Our starting design is a 67-residue minibinder, and its target is a Uma2 family endonuclease from Cyanophyceae, or possibly one domain of it.

The target sequence: MQVQTENKIYIPEEYFLLEETAENQHEYRNGEIIPMTGGTTNHNEIASNFCAYLKLALKSKNYRVFISDITLSIPDYNLYTYPDLMIIEGQPSYYQNRNNTVTNPSIIVEVLSKSTANYDRGEKFKIYRSIPDFKEYILIDQYQFYLMLAFPYDALL

The starting binder: MTLEELIKFFKKLKKFLGLFLSKSDDASFDPEIFSDVGDDENDYKLVSDKNGKIYLLNSDNEIIKEI

Computed backbone of the complex, before any changes:
């Protein structure tokens, strides 16, 4: 199956159909279907260990933790993507009743790699703050041992 | 979540992440390392350095508080 063709514009319904049978994950941004690069073993271990930590820390609370197999849908910004982790307070809200596509994370986590285009993360945070329940964006730099948590001020009110 | 609760959460995350990586002896902090994120005037950031110090930054990456 050919998923990425330069300059072809897809509607979201076409993206979802193509993604259903794709061998690899793709983002959708404003009509473009963009292949996602697979992570390294170090990236995977950081993400999976962080998921295990969150699952244990949140076990007795009303949160759910999803790993990178679940699509985040932000239709008003024409963005459909796979964050490394999403934390949802309460129940998932599904885009168009698709049980693999959510709209309501309160926390989004990304483990950065040097091969990933860093310019997207600033634009993604601007888009993510439009999510009604959104509180925090957590970035983990696997190479420089930095952790950042970004939040809009009004999310504290 | 209050700012105090968020700082406590961030400290727990930093402690957890530290279990996976060796300590670097580089003590200098570079506030520009995530400068491309959180540049809206109402955005704030908690950032930890390699030595476990935590900084609250505003959207201009100015250190408002060291925690």
């Amino acid at each position: 199956m050919q998923v990425q063709t330069e300059n072809k514009i897809y509607i979201p319904e076409e993206y979802f159909l193509l993604e259903e049978t794709a061998e690899n994950q793709h983002e959708y941004r404003n009509g473009e279907i963009i292949p996602m690069t697979g992570g390294t073993t170090n990236h995977n271990e950081i993400a999976s260990n962080f998921c295990a930590y969150l699952k244990l820390a949140l076990k007795s609370k009303n949160y759910r933790v999803f790993i990178s197999d679940i699509t985040l849908s932000i239709p008003d910004y024409n963005l459909y993507t796979y964050p490394d982790l999403m934390i949802i307070e309460g129940q998932p809200s599904y885009y168009q009743n698709r049980n693999n596509t959510v709209t309501n994370p309160s926390i989004i986590v990304e483990v950065l790699s040097k091969s990933t285009a860093n310019y997207d993360r600033g634009e993604k945070f601007k888009i993510y703050r439009s999510i009604p329940d959104f509180k925090e964006y957590i970035l983990i730099d696997q190479y420089q041992f930095y952790l950042m948590l970004a939040f809009p001020y009004d999310a504290l009110l | 979540m209050t700012l105090e609760e968020l700082i406590k959460f961030f400290k727990k995350l930093k402690k957890f992440l530290g279990l996976f990586l060796s300590k670097s002896d580089d003590a200098s902090f570079d506030p520009e390392i995530f400068s491309d994120v959180g540049d809206d005037e109402n955005d704030y950031k908690l950032v930890s350095d390699k030595n476990g110090k935590i900084y609250l930054l505003n959207s201009d990456n100015e250190i408002i508080k060291e925690i």

The binder's first helix lays leucines and phenylalanines across a hydrophobic target surface that includes Phe50, Tyr53 and Leu149. Its first strand pairs, backbone to backbone, with the target's Leu147, Leu149 and Phe151. Between these two elements, an acidic binder loop meets the target's Arg121, Lys126 and Arg129.

Every structure and outcome we discuss is computed, with nothing measured at the bench. At each step, a script edits the working design, meaning the best binder so far, and we compare the two.

## Step 1: Tyr44Ile

We begin with Tyr44Ile, on the binder's first strand. The tyrosine lies against the target's Phe151 and Tyr153, and its backbone hydrogen-bonds to Phe151. As long as this edit is included, the binder is predicted to underperform the working design. No reliable pose emerges, and we keep tyrosine. A branched aliphatic side chain probably cannot replace a flat ring between those aromatics.

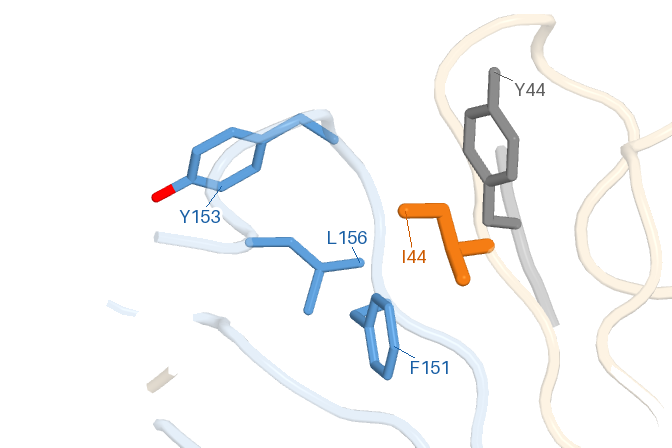
Tyr44Ile beside the target's Phe151 and Tyr153, with the old side chain gray, the new one orange and target residues blue. Each close-up shows one of several predicted models, with close polar atoms joined by dashes; the text follows the consensus of the predictions, so the two can differ.

## Step 2: Met1Tyr and Val37Ala

Next come Met1Tyr and Val37Ala. The binder's first residue only grazes the target's Glu136, while its loop valine nestles among Arg121, Phe125, Tyr137, Leu139 and Met148. With these edits, the predicted affinity falls, and both are dropped. The placement becomes uncertain. Alanine may leave the valine's pocket underfilled, though the two effects cannot be separated.

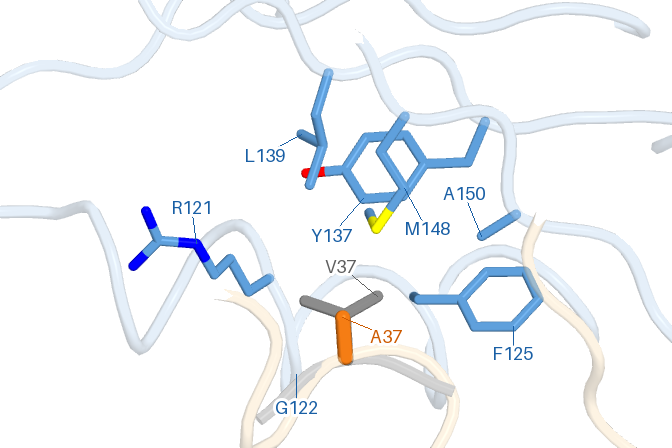
Val37Ala among the target's Arg121, Phe125, Tyr137, Leu139 and Met148.

## Step 3: Asp36Leu and Asn42Lys

Asp36Leu changes a loop residue that forms a salt bridge with the target's Arg121, and Asn42Lys changes one whose backbone bonds to Tyr153. Here the pair lowers predicted binding sharply, and we discard it. There is no trustworthy pose. Together the edits remove an acid and add a base near a positive target patch, which plausibly weakens the attraction.

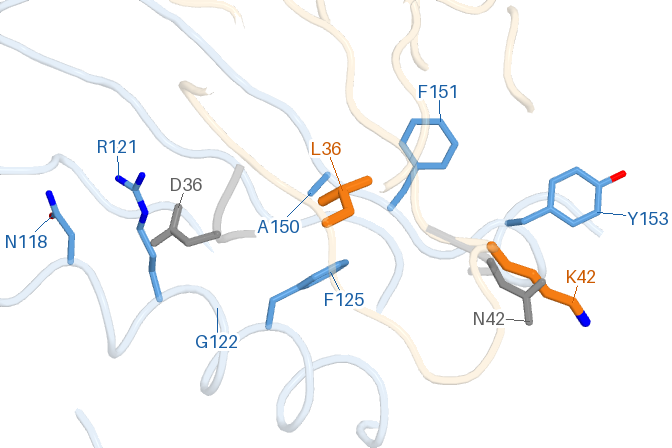
Asp36Leu and Asn42Lys overlaid on the earlier pose, near the target's Arg121, Phe125 and Tyr153.

## Step 4: Thr2Leu

Thr2Leu sits just before the binder's first helix, where threonine has no lasting contact with the target. Predicted binding, given this edit, stays about level, so threonine remains. The leucine merely brushes the target's Leu156, probably burying too little surface to matter.

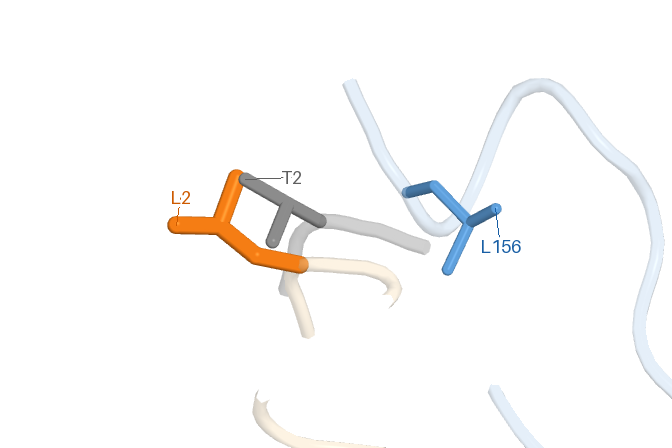
Thr2Leu near the target's Leu156.

## Step 5: Phe20Met

At the far end of that helix, Phe20Met replaces a ring resting on the target's Asn49. As long as this edit is included, the binder is predicted to outbind the working design by a wide margin, and we carry it forward.

Methionine holds on to Asn49 and also reaches the target's Ile46. Elsewhere, the binder's Phe9 picks up the target's Leu54, and its Asn42 gains a hydrogen bond to Asp154. A flexible chain seems to fit where the rigid ring was awkward, perhaps letting the whole helix settle.

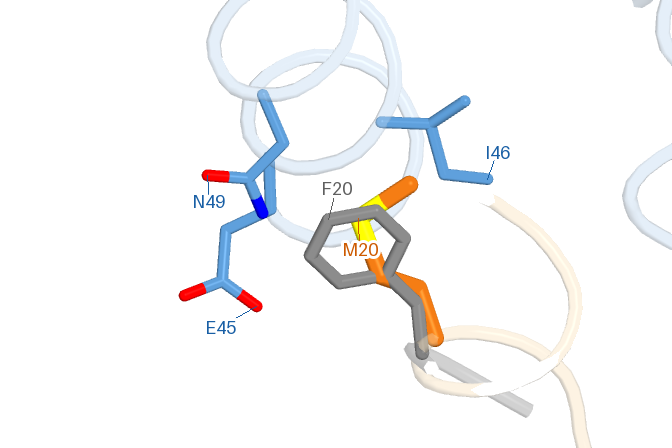
Phe20Met with the target's Glu45, Ile46 and Asn49.

## Step 6: Ser24Val

Ser24Val lies in the loop after the helix, where serine makes no consistent target contact. With this edit, the computed affinity falls, and serine stays. Valine does reach the target's Phe145, but the binder's Ser22 loses that same partner, and its Leu13 loses Ile138 and Leu147. In this setting, the new contact may come at its neighbours' expense.

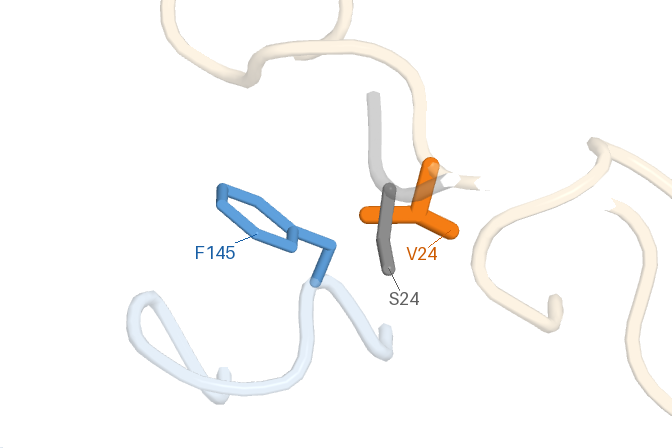
Ser24Val beside the target's Phe145.

## Step 7: Leu6Arg and Asp40Glu

Leu6Arg changes a helix residue touching the target's Glu136, Leu149, Phe151 and Leu156. Asp40Glu lengthens a loop acid paired with Arg129. Here the two edits lower predicted binding, and neither is kept.

Arginine forms a salt bridge with the target's Glu136 and a hydrogen bond to the Lys135 backbone, but gives up Leu149 and Leu156. Glutamate rests against Lys126 and Arg129 without the old salt bridge. Either exchange could account for the cost.

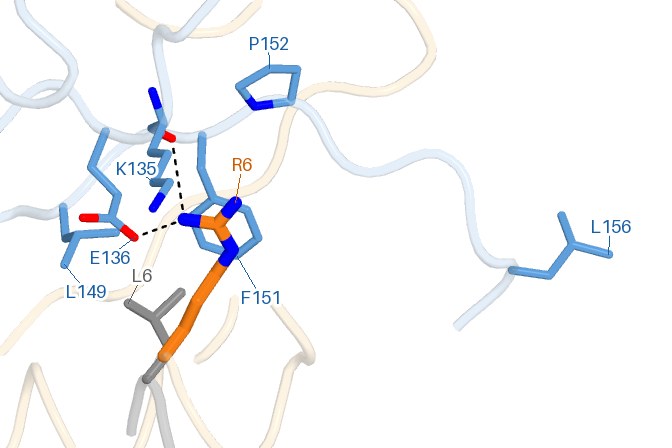
Leu6Arg among the target's Lys135, Glu136, Leu149, Phe151 and Leu156.

## Step 8: Asp40Glu and Lys45Met

Now Asp40Glu, at the salt bridge to the target's Arg129, is joined by Lys45Met, on the strand where lysine lies across the target's Met148 and Ala150. Predicted binding, given these edits, drops steeply, and we set them aside. With no dependable pose, the contacts cannot tell us which edit matters.

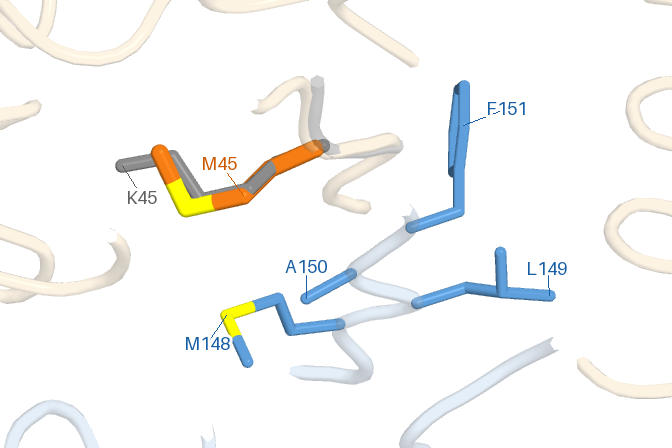
Lys45Met near the target's Met148 and Ala150.

## Step 9: Tyr44Ala and Leu46Val

Tyr44Ala and Leu46Val shrink two strand residues. The tyrosine touches the target's Phe151 and Tyr153, and the leucine's backbone bonds to Leu149. As long as both are included, the binder is expected to fall far short of the working design, so we leave them out. The pose is unresolved. Losing the ring is a likely contributor, as in step 1, although valine may share the blame.

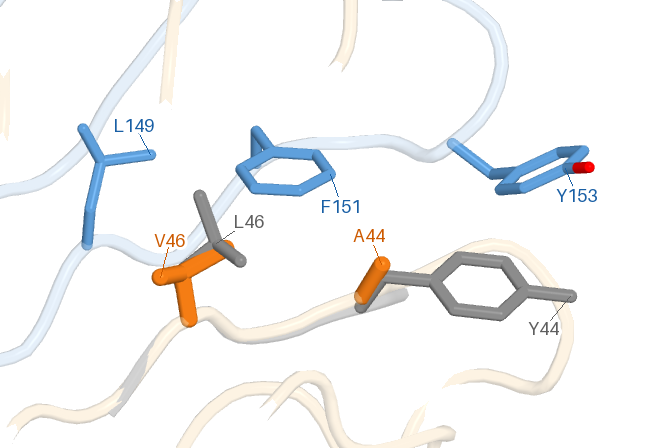
Tyr44Ala and Leu46Val opposite the target's Leu149, Phe151 and Tyr153.

## Step 10: Leu17Tyr and Leu56Tyr

Leu17Tyr alters a helix residue tucked against the target's Phe50, Ile140 and Leu147, while Leu56Tyr alters a second-strand residue touching Phe151. With these edits, the predicted affinity plunges, and both leucines stay. No convincing placement is found. A bulky ring with a polar tip may crowd either hydrophobic site.

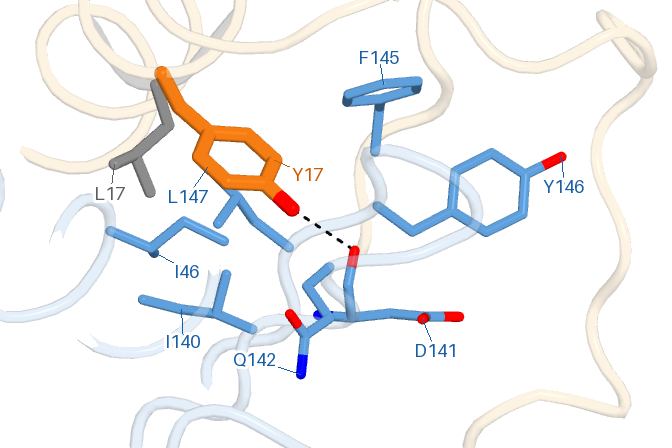
Leu17Tyr near the target's Ile46, Ile140, Phe145 and Leu147.

## Step 11: Lys45Met

This time Lys45Met comes alone, replacing the lysine over the target's Met148 and Ala150. Here the edit greatly lowers predicted binding, and it is not kept. It could therefore explain step 8 by itself.

Methionine touches the same two target residues, while contacts elsewhere are both gained and lost, so packing offers no clear explanation. Perhaps lysine's charged tip helps organize the binder's acidic surroundings.

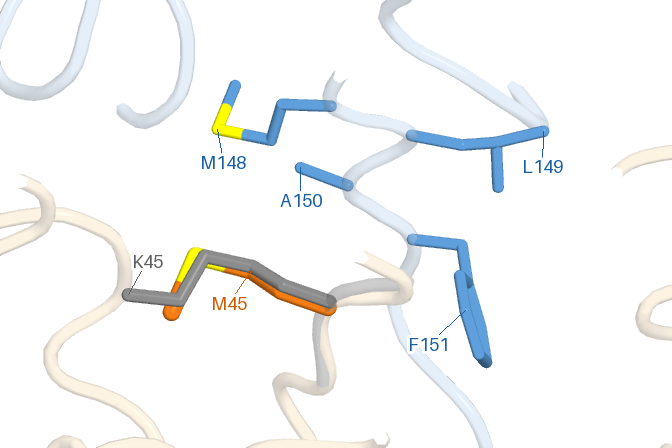
Lys45Met against the target's Met148 and Ala150.

## Step 12: Tyr44Phe and Asp49Asn

Tyr44Phe removes the hydroxyl from the ring touching the target's Phe151 and Tyr153. Asp49Asn neutralizes a loop residue resting on Tyr146. Predicted binding, given this pair, rises, and both edits join the working design.

Both residues retain their partners, so their contacts do not explain the gain. Phenylalanine preserves the ring that this site seems to want, and shedding a hydroxyl or a charge may make burial easier. We cannot credit either edit separately.

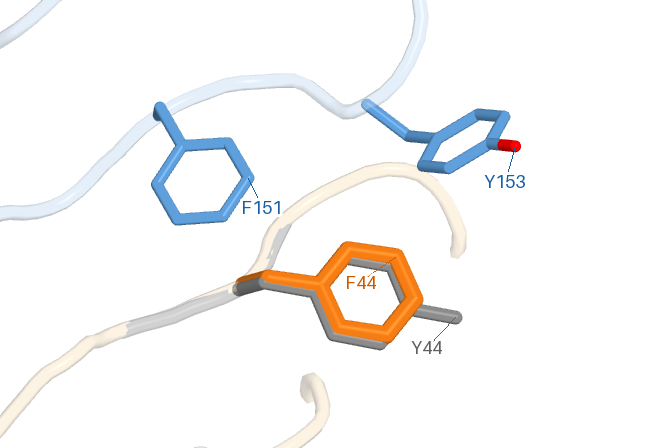
Tyr44Phe against the target's Phe151 and Tyr153.

## Step 13: Ser28Pro

Ser28Pro falls in the binder's long loop, where serine only skims the target's Tyr146. As long as proline is included, the binder is predicted to outbind the working design, so we adopt it. The contact remains just as faint. Proline restricts the backbone, and may hold the loop in a useful shape.

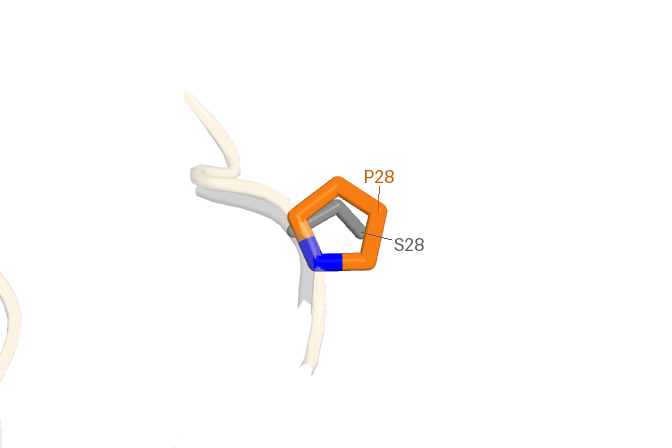
Ser28Pro, with no target residue close enough to be drawn.

## Step 14: Asp39Lys and Asn49Gly

Asp39Lys reverses the charge of a loop residue paired with the target's Lys126, and Asn49Gly strips away a binder side chain resting on Tyr146. With these edits, the modelled affinity falls a long way, and we drop both.

The lysine finds no stable partner, and glycine barely reaches the target's Phe145 and Tyr146. The binder's Lys50 also loses its backbone bond to Phe145. Charge repulsion and a looser loop are both plausible causes.

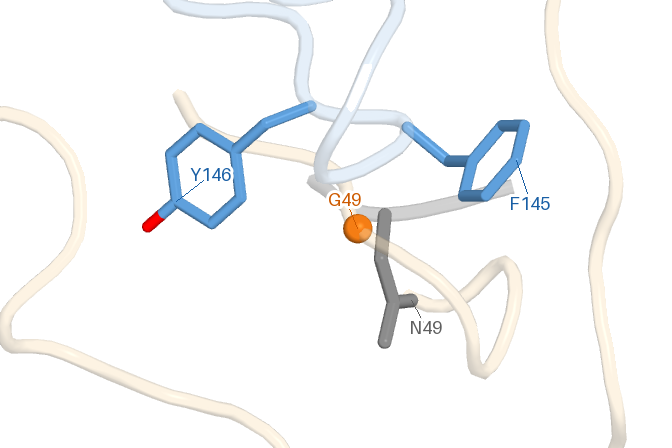
Asn49Gly beside the target's Phe145 and Tyr146.

## Step 15: Asn49Glu and Leu56Tyr

Asn49Glu puts a longer, charged side chain where the binder touches the target's Tyr146, and Leu56Tyr enlarges the residue touching Phe151. Here the pair lowers predicted binding heavily, leaving the working design unchanged. The pose is unreliable. Leu56Tyr also appeared in step 10, which makes it suspect, but neither step isolates it.

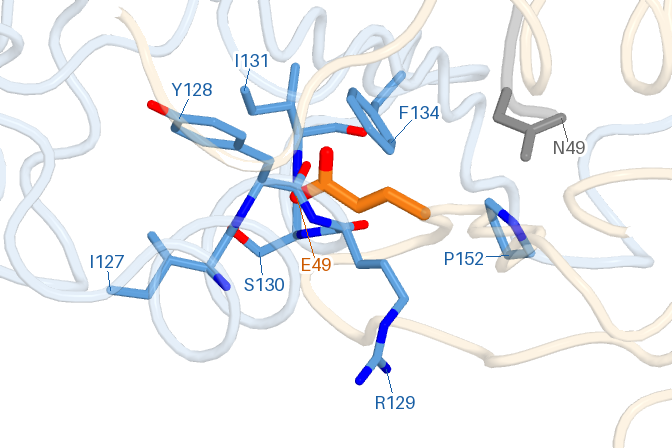
Asn49Glu overlaid on the earlier pose, with the target's Tyr128, Arg129 and Phe134 among the residues drawn.

## Step 16: Lys45Val

Lys45Val puts a short, branched residue in place of the lysine spanning the target's Met148 and Ala150. Predicted binding, given this edit, drops sharply, and lysine stays. No credible pose results. Valine usually suits strands, yet like methionine it lacks the charged tip, which suggests that hydrophobic contact alone is insufficient here.

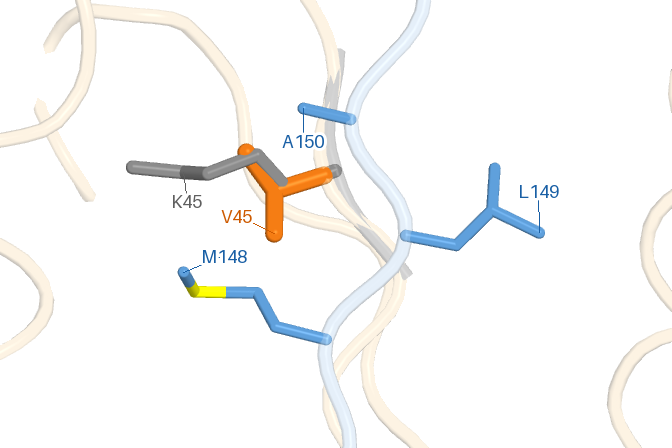
Lys45Val near the target's Met148, Leu149 and Ala150.

## Step 17: Ser24Val and Lys50Arg

Ser24Val returns, together with Lys50Arg. The binder's serine has no persistent contact, while its lysine leans on the target's Phe145 and bonds to that residue's backbone. As long as both edits are included, the binder is expected to outbind the working design, and we keep them.

Valine now touches the target's Gln144 as well as Phe145, and arginine stays on Phe145 without the backbone bond. Elsewhere, the binder's Leu3 gains Leu156, while its Asp40 loses the salt bridge to Arg129. The contrast with step 6 may reflect the arginine or the edits adopted in between.

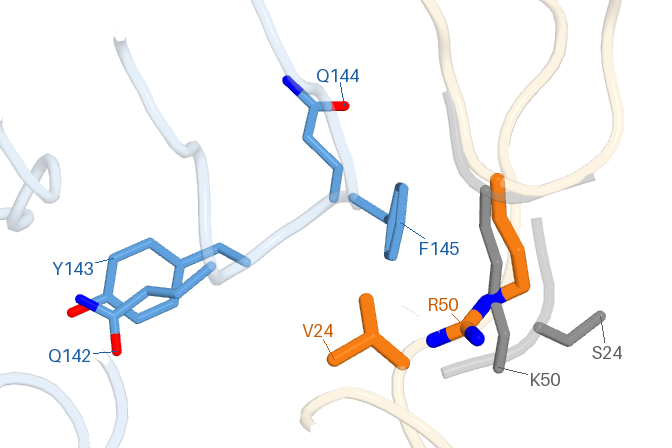
Lys50Arg and Ser24Val around the target's Gln144 and Phe145.

## Step 18: Phe16Lys and Asp36Pro

Phe16Lys changes a helix residue lying on the target's Asn49, Phe50 and Tyr53, and Asp36Pro changes the loop acid paired with Arg121. With these edits, the predicted affinity falls steeply, and neither is retained. The binder has no well-defined placement. Putting a charge on an aromatic patch and removing a salt bridge could each be costly.

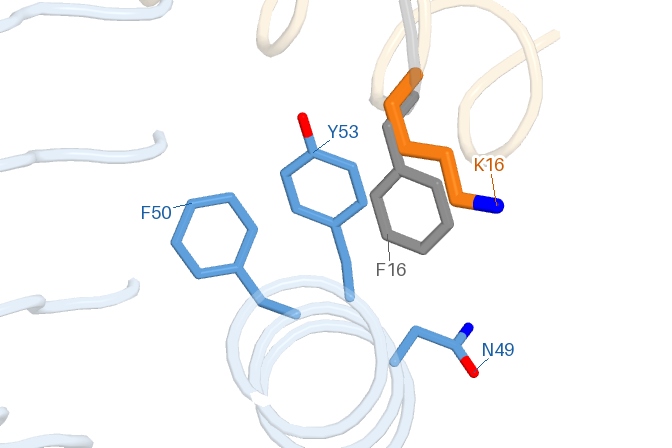
Phe16Lys beside the target's Asn49, Phe50 and Tyr53.

## What this target wants

The best design overall comes from step 17 and carries Phe20Met, Ser24Val, Ser28Pro, Tyr44Phe, Asp49Asn and Lys50Arg. It is predicted to bind far better than the start, with a confidently modelled interface.

Its sequence: MTLEELIKFFKKLKKFLGLMLSKVDDAPFDPEIFSDVGDDENDFKLVSNRNGKIYLLNSDNEIIKEI

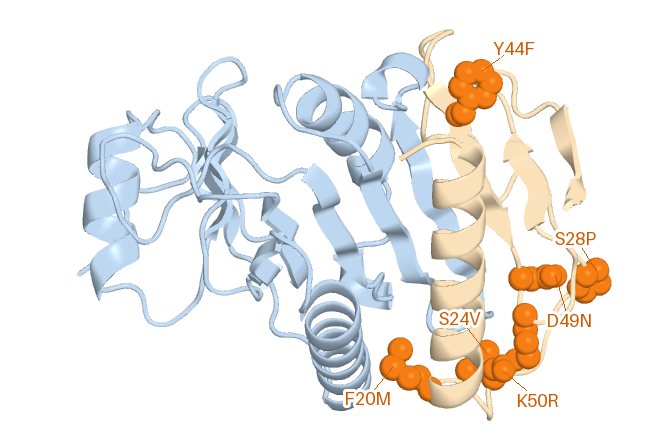
The final complex, with the target pale blue, the binder pale orange and side chains that differ from the start as orange spheres.

The predictions favor a hydrophobic helix face, built from the binder's Leu6, Phe9, Phe10, Leu13, Phe16 and Leu17, with flexible methionine at position 20 against the target's Ile46 and Asn49. They also favor a paired strand with an aromatic ring at binder position 44, for the target's Phe151 and Tyr153, and lysine at 45.

In the binder's loops, they favor proline at 28, Phe34 and Val37 filling the surface around the target's Met148, and aspartates at 36, 39 and 43 facing its Arg121, Lys126 and Arg129. The binder's Val24, Asn49 and Arg50 suit the target's Phe145 and Tyr146, though each was adopted as part of a pair.

The clearest things to avoid in the binder are methionine or valine at 45 and isoleucine at 44. Paired edits also warn, less directly, against charges on the helix face, tyrosine at 17 or 56, a smaller residue at 37, and losing the acids at 36 or 39.